Designing an antibody against ketosteroid isomerase

The target is a bacterial ketosteroid isomerase, an enzyme that shifts a double bond within steroids. The site spans a short loop, its flanking helices, another helix and a neighboring strand. All structures and binding effects here are computed, not measured, and may be mistaken.

Target sequence: MTDATDVVRAHYGRMASGDVPGALATLSPDVEWVEAAGFPYAGTYHGPEAVVENVFARIGAEWDGFKVVPDVIVGDGDVVAALGWYSGTYKATGKAFEARYVHWFTVTGGRISRFEQVTDTSVIAAALS

Starting antibody Fv: VH: EVKLQESGGGLVQPGGSMKLSCVASGFNFGDYFMSWVRQSPEKGLEWVAEIYTKPYGYATHYAESVKGKFIISRDDSKSRLYLQMNSLRAEDTGIYYCVLGEQGFITKGYWGQGTSVTVSS VL: DIQLTQSPAFMAASPGEKVTITCSVSSSILGISMHWYQQKSETSPKPWIYGTSNLYSGVPVRFSGSGSGTSYSLTISSMEAEDAATYYCQQKQLNRWTFGGGTKLEIK

Predicted starting complex, target first:
């Protein structure tokens, strides 16, 4: 029996190691990926390809040292919540930020079927200009 | 300000053992995944091993060519990365680099200066 | 394992020439996973291009990267003497790193 928190921990670890294909393998083909309103990449994206194109690749291109560091991960059945920190420096302005996040996951059939981001978007927006 | 300094290389006979060390400074070592990469004229650049951080249980990954022979480890309190190399053979000869992985979407790949390992009778 | 084949293994270019180095991949990969390194004599490799087309800090704008699927390239729009080096492509997938064999670029 695969614990939903184990799937989420694998996702974070693979992203942190730069193993993007391995991290995408933790997502279901029909994953719903929600970036918070007010975040630079705000929107709802469907499937792993859209997540890379609209979120991961843009973060990689536009930020220096962008980190997603989970602090506490708790699960109940198919639902996982992760409390953690974002940090990074926006290349265009040279401004650094640090923001608390909560990520909300649903895990179906051993893969992440839904991701939703909650974060302090005002802190992130201040780095952009 | 990031510094990685490898040590512990040298000459060793086939079948012997050797332990490499890398001391890190200028960043919070415990926050970063770390790797060893080696380089030889015959094989070029070759990844050897990677170790994760404490939140990920210090998980390890190895190249197939060294699995079962080499052991990667770290001591976060001393900001040190290690590579225990056992059952060494001529094909393990090369320069061994300590490599910083950034936590995030793309590894920056800051590399140390390397330490030379020669496996010869 | 995924194999990276660089071409050419060696080339020389005059100042001002356009240089293109290619990296062929045995199976299709995501561009975010394709990276390039520059290595000069007696130094360690330096990160140069990441995610196919993004330059690391300090890399001259005459360098560019492109590609998708199984074919990637590094281009120098106008060769300069300081660009003489060996260039390596590299990818990471499923916790495994692989490198190309390198392209040695010399100045004429």
């Amino acid at each position: 029996m695969t614990d939903a928190t184990d799937v989420v921990r694998a996702h974070y670890g693979r992203m942190a190691s730069g193993d993007v294909p391995g991290a995408l393998a933790t997502l279901s083909p029909d994953v719903e990926w929600v970036e918070a309103a007010g975040f630079p990449y705000a929107g709802t994206y469907h499937g792993p390809e859209a997540v890379v194109e609209n979120v991961f690749a843009r973060i990689g291109a536009e930020w220096d040292g962008f980190k997603v560091v989970p602090d506490v991960i708790v699960g109940d059945g198919d639902v996982v919540a992760a409390l953690g920190w974002y940090s990074g420096t926006y290349k265009a302005t040279g401004k650094a930020f640090e923001a608390r996040y909560v990520h909300w996951f649903t895990v179906t059939g051993g893969r992440i079927s839904r991701f939703e981001q909650v974060t302090d978007t005002s802190v992130i927006a201040a780095a952009l200009s | 300000e990031v510094k990685l300094q490898e040590s512990g290389g040298g000459l060793v006979q086939p079948g012997g053992s050797m332990k490499l060390s890398c001391v890190a400074s200028g960043f919070n070592f415990g926050d970063y995944f770390m790797s060893w990469v080696r380089q030889s004229p015959e094989k070029g650049l070759e990844w050897v091993a990677e170790i994760y951080t404490k939140p990920y249980g210090y998980a390890t990954h190895y190249a197939e060519s060294v699995k079962g022979k080499f052991i990667i480890s770290r001591d976060d309190s001393k900001s040190r990365l290690y590579l225990q190399m056992n059952s060494l053979r001529a094909e393990d000869t090369g320069i061994y680099y300590c490599v910083l992985g950034e936590q995030g979407f793309i590894t920056k790949g800051y590399w140390g200066q390397g330490t030379s390992v020669t496996v010869s009778s | 394992d995924i194999q990276l084949t660089q071409s050419p293994a060696f080339m020389a270019a005059s100042p001002g020439e356009k240089v293109t180095i290619t990296c062929s991949v045995s199976s299709s990969i995501l561009g975010i996973s394709m990276h390039w390194y520059q290595q000069k004599s007696e130094t360690s490799p330096k990160p140069w291009i990441y995610g196919t087309s993004n330059l690391y800090s300090g890399v001259p704008v005459r360098f560019s990267g492109s590609g998708s699927g199984t074919s990637y390239s590094l281009t120098i729009s106008s060769m300069e003497a300081e660009d003489a080096a060996t260039y390596y492509c590299q990818q990471k997938q499923l916790n495994r790193w692989t490198f190309g064999g390198g392209t040695k670029l010399e100045i004429k």

Numbering is sequential along each chain. The starting design, which is the first lead, rests heavy-chain aromatic rings on the target while its light-chain CDR3 hydrogen-bonds to target S17 and D19.

Q: Does heavy-chain E50H + light-chain L94A + light-chain N95H give the target a stronger predicted partner than the starting design?

A: No, a far weaker one, with no reliable pose. Heavy-chain E50 only grazed target S17, while both light-chain residues bonded to target D19 through their backbones. The new side chains may disturb that loop, but no single mutation can be blamed.

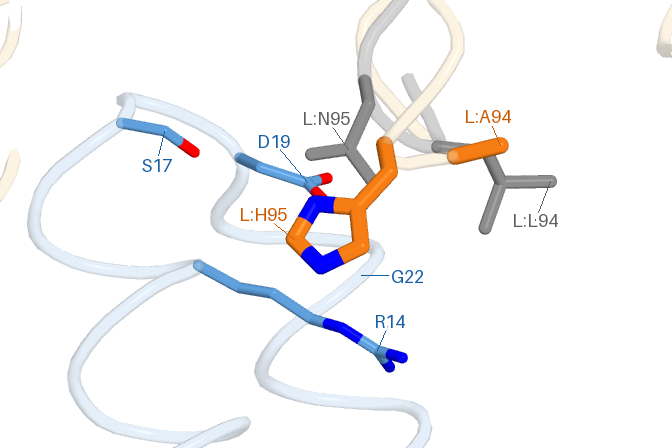
Light-chain L94A + N95H near target R14, S17, D19 and G22, with old side chains gray, new ones orange and target residues blue. Here and below, any dashes link polar atoms that lie close in one sampled model; a bond that most other predictions lack is treated as absent in the text.

Q: Is predicted binding preserved, improved or reduced following heavy-chain Y52Q?

A: Preserved. The CDR2 tyrosine lay against target G13 and S17, and glutamine makes no lasting contact. Heavy-chain Q103 picks up S17, which may compensate. The ring seems dispensable, but the lead stays.

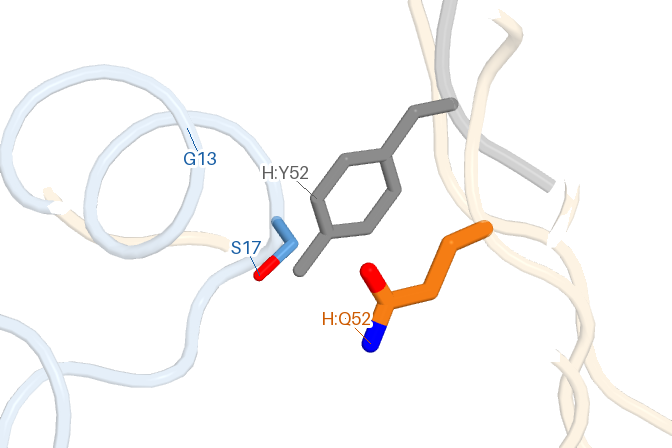
Heavy-chain Y52Q near target G13 and S17.

Q: Does heavy-chain I106V + light-chain K92N improve or worsen modelled binding?

A: Worsens it greatly, leaving no dependable pose. Heavy-chain I106 rested on target G60, and light-chain K92 touched target S17 and D19 and bonded to the S17 backbone. This variant alone cannot say which change matters.

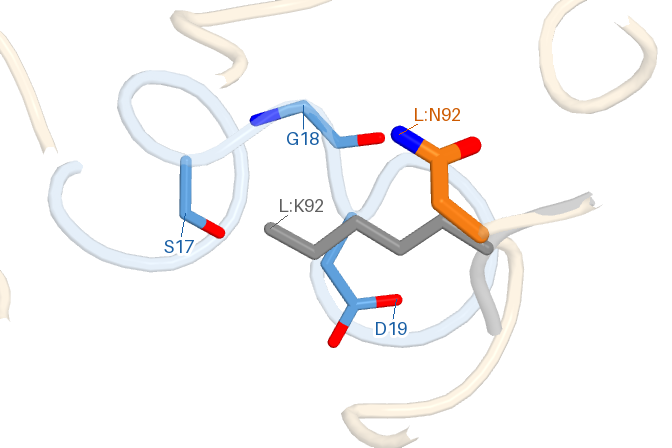
Light-chain K92N, overlaid on the lead's pose, near target S17, G18 and D19.

Q: Is light-chain K92N alone expected to make a stronger partner than the current lead?

A: No, a much weaker one, again without a settled pose, so this mutation could account for the previous result. Asparagine is shorter and uncharged, and probably cannot match lysine's reach to target S17 or its attraction to acidic D19.

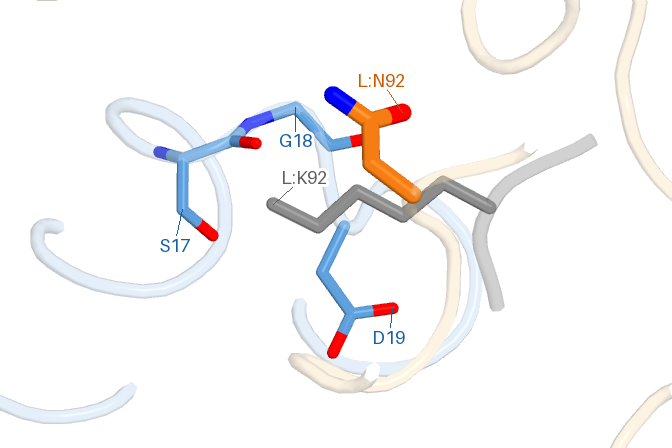
Light-chain K92N near target S17, G18 and D19.

Q: Is computed binding preserved, improved or reduced following heavy-chain G101Q + light-chain Q93N + light-chain R96S?

A: Improved, and this becomes the current lead. Heavy-chain Q101 brushes target S17, which glycine did not. Light-chain N93 keeps the contact with target P21, and light-chain S33 joins it. Light-chain position 96 has no steady contact either way. These small changes do not clearly explain the gain, which belongs to the set.

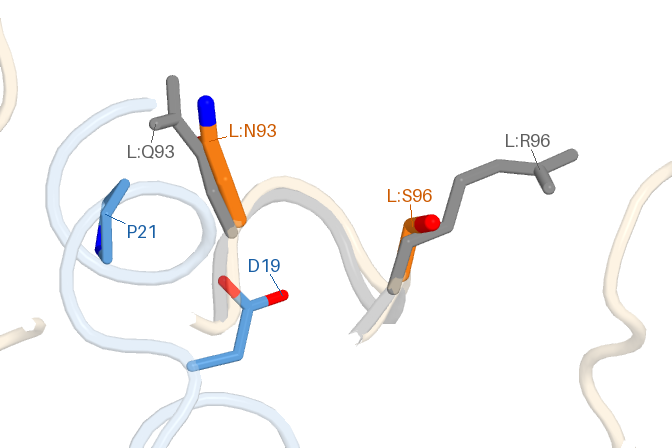
Light-chain Q93N + R96S near target D19 and P21.

Q: Does heavy-chain F105V + light-chain L30F improve or worsen predicted binding?

A: Neither; it looks neutral, and the lead stays. Heavy-chain F105 in CDR3 covered target M15, F56, I59 and F66, whereas valine reaches only M15. In light-chain CDR1, L30 skimmed target L24 and V52, and phenylalanine presses on both, plus E49. Hydrophobic contact gained in one place may offset that lost in the other.

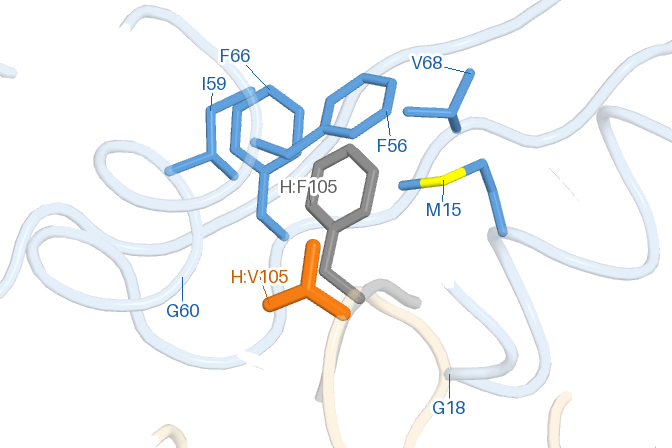
Heavy-chain F105V near target M15, F56, I59, F66 and V68.

Q: Does heavy-chain Y56K give the target a stronger partner in the model?

A: No, a far weaker one, with no trustworthy pose. This CDR2 tyrosine lay against target Y12 and G13. Glycine leaves a flat patch of helix that plausibly suits a ring better than a flexible, charged lysine.

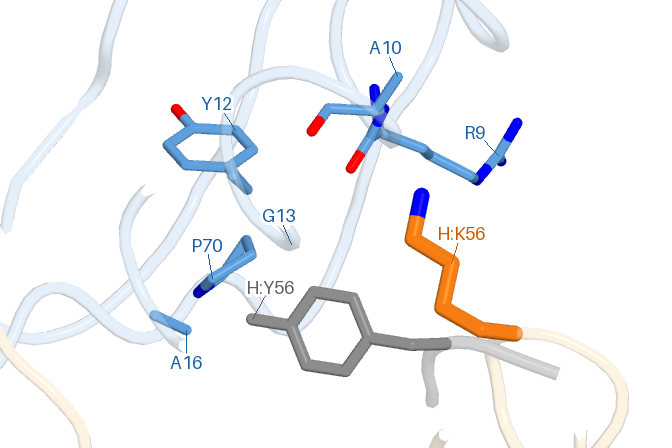
Heavy-chain Y56K, overlaid on the lead's pose, near target Y12, G13, A16 and P70.

Q: Is predicted binding preserved, improved or reduced following light-chain N54F + N93F + N95K?

A: Reduced. Light-chain F54 firms up a faint contact with target A61, and light-chain F93 still meets target P21. Light-chain K95 keeps the backbone bond to target D19 but brings positive charge close to target R14. Repulsion is a likely cause, though it is not isolated.

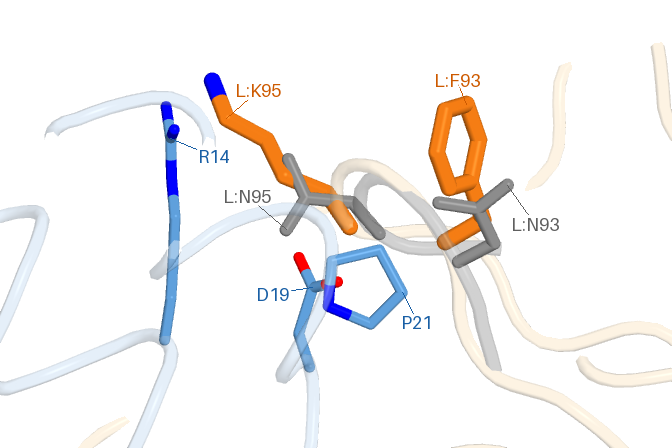
Light-chain N93F + N95K near target R14, D19 and P21.

Q: On the current lead, does light-chain K92N improve or worsen modelled binding?

A: Worsens it, though less severely than on the starting design. Lysine bonded to both the backbone and side chain of target S17 and lay against D19. Asparagine trades all that for one bond to the target G18 backbone, again suggesting that length and charge matter here.

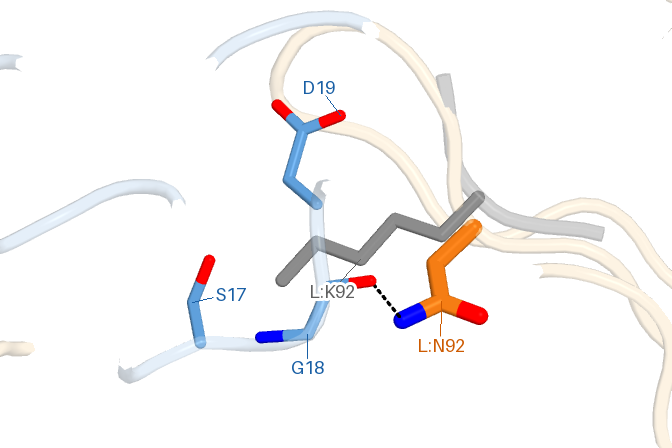
Light-chain K92N beside target S17, G18 and D19.

Q: Is heavy-chain Y52R + light-chain N93Y expected to make a stronger partner than the current lead?

A: No, a much weaker one, and no convincing pose emerges. Heavy-chain Y52 touched target G13 and bonded to S17, while light-chain N93 rested on target P21. Arginine near target R14 could be repelled, but the two mutations are not separated here.

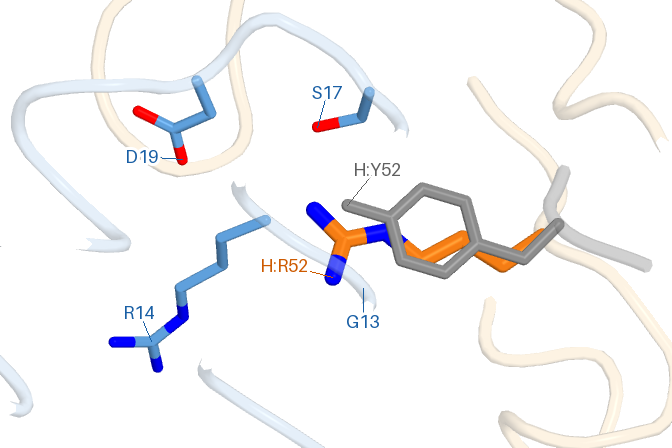
Heavy-chain Y52R, overlaid on the lead's pose, near target G13, R14, S17 and D19.

Q: Is computed binding preserved, improved or reduced following light-chain N95G?

A: Improved, making this the current lead. The backbone bond to target D19 persists, so the contacts do not explain the gain. Glycine may ease the loop's turn or leave room beside target R14, consistent with the poorer variants that carried histidine or lysine here.

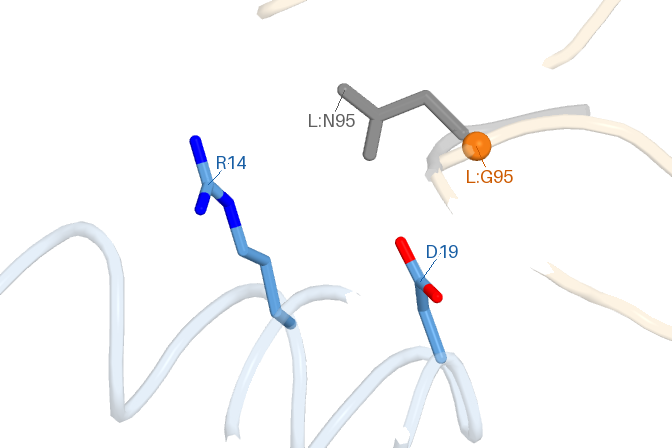
Light-chain N95G near target R14 and D19.

Q: Does heavy-chain I106V + light-chain I29S improve or worsen predicted binding?

A: Improves it, and both mutations are carried forward. Heavy-chain V106 sits against target G60, which isoleucine only grazed in the preceding lead, and light-chain S29 gains contact with target P21. Heavy-chain Y56 adds target A16 and P70, and heavy-chain Q101 bonds to the S17 backbone. Light-chain I32 loses target V20 and F56, and light-chain Y50 its bond to G60. The smaller side chains may let the antibody settle differently, though neither earns the credit alone.

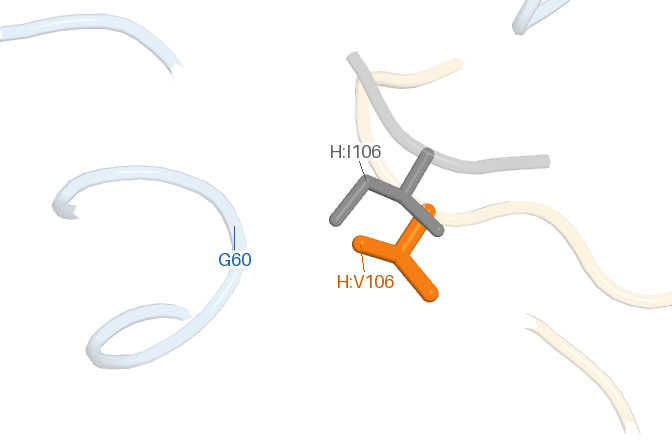
Heavy-chain I106V near target G60.

Q: Does heavy-chain Y52R alone give the target a stronger predicted partner than the current lead?

A: No, a far weaker one that finds no reliable pose. Since glutamine was tolerated earlier, losing the ring's contacts with target G13 and S17 is probably not the main cause. Arginine's length, or its charge near target R14, is more plausible.

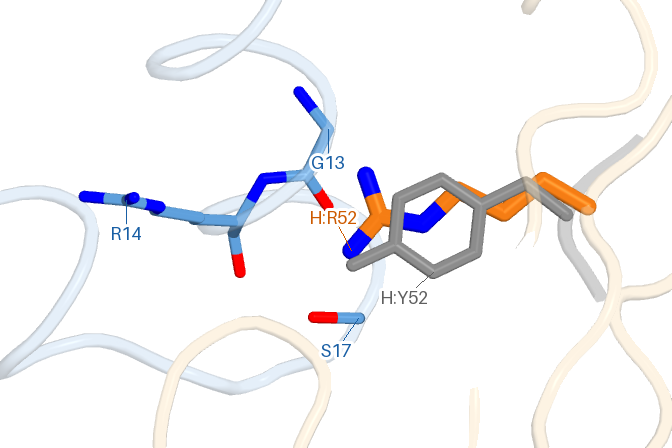
Heavy-chain Y52R, overlaid on the lead's pose, near target G13, R14 and S17.

Q: Is modelled binding preserved, improved or reduced following heavy-chain Q101N + G104R?

A: Reduced. The shorter heavy-chain N101 loses the bond to the target S17 backbone. Heavy-chain R104 touches target M15 and V20 but gives up glycine's backbone bond to A16, and its CDR3 neighbors lose target V68 and G60. Either lost bond, or crowding by arginine, could be responsible.

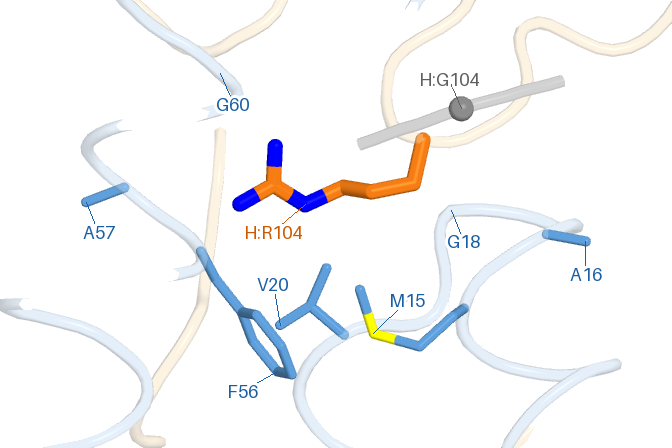
Heavy-chain G104R near target M15, A16, G18, V20 and F56.

Q: Does light-chain L94M improve or worsen predicted binding?

A: Neither; it looks neutral, so leucine stays. Methionine keeps the contact with target G22 and the backbone bond to D19, and also reaches R14 and A25. The extra contact brings no evident gain, perhaps because the backbone does most of the work.

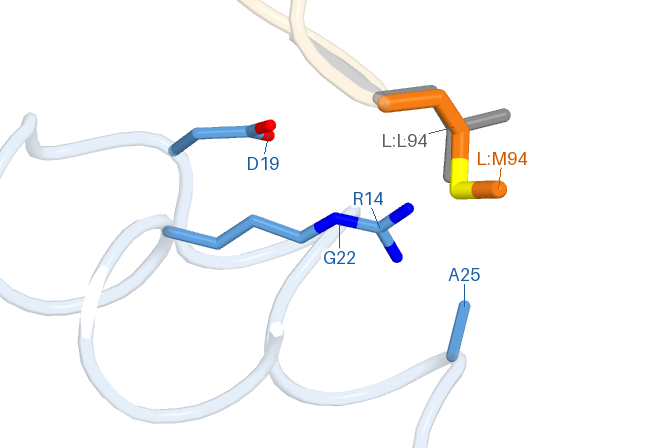
Light-chain L94M near target R14, D19, G22 and A25.

The best design overall carries heavy-chain G101Q + I106V and light-chain I29S + Q93N + N95G + R96S. It is predicted to bind far better than the starting design, with a confidently modelled interface.

Final sequence: VH: EVKLQESGGGLVQPGGSMKLSCVASGFNFGDYFMSWVRQSPEKGLEWVAEIYTKPYGYATHYAESVKGKFIISRDDSKSRLYLQMNSLRAEDTGIYYCVLQEQGFVTKGYWGQGTSVTVSS VL: DIQLTQSPAFMAASPGEKVTITCSVSSSSLGISMHWYQQKSETSPKPWIYGTSNLYSGVPVRFSGSGSGTSYSLTISSMEAEDAATYYCQQKNLGSWTFGGGTKLEIK

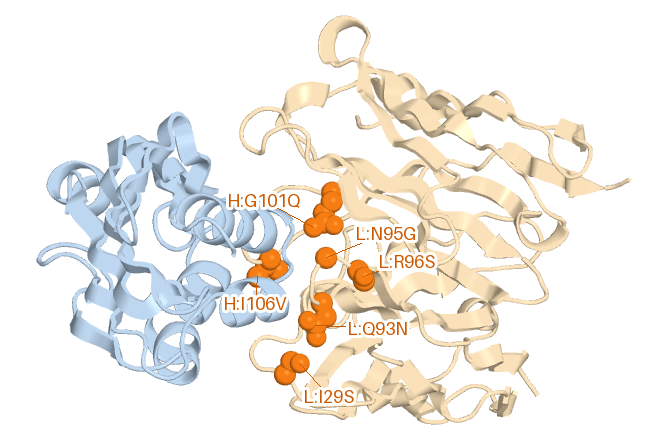
The final complex, with the target pale blue, the antibody pale orange and side chains that differ from the start as orange spheres.

The predictions favor a binder that grips the target's A16 to D19 stretch with hydrogen bonds. Light-chain 92 wants a long, positive lysine for S17 and D19. Light-chain 94 and 95 bond to D19 through their backbones, with leucine or methionine at 94 and glycine preferred at 95. Heavy-chain Q101 and G104 bond to the backbone of target S17 and A16, and fare better than the asparagine and arginine pair.

Around that core, the predictions favor a ring at heavy-chain 56 against target Y12 and G13. Heavy-chain F105 covers the hydrophobic patch around target M15 and F56, although valine is tolerated alongside light-chain L30F. The smaller heavy-chain V106 and light-chain S29 do well together, and heavy-chain 52 accepts neutral tyrosine or glutamine. The changes to avoid are asparagine at light-chain 92, arginine at heavy-chain 52, lysine at heavy-chain 56 and, less certainly, positive charge at light-chain 95 beside target R14.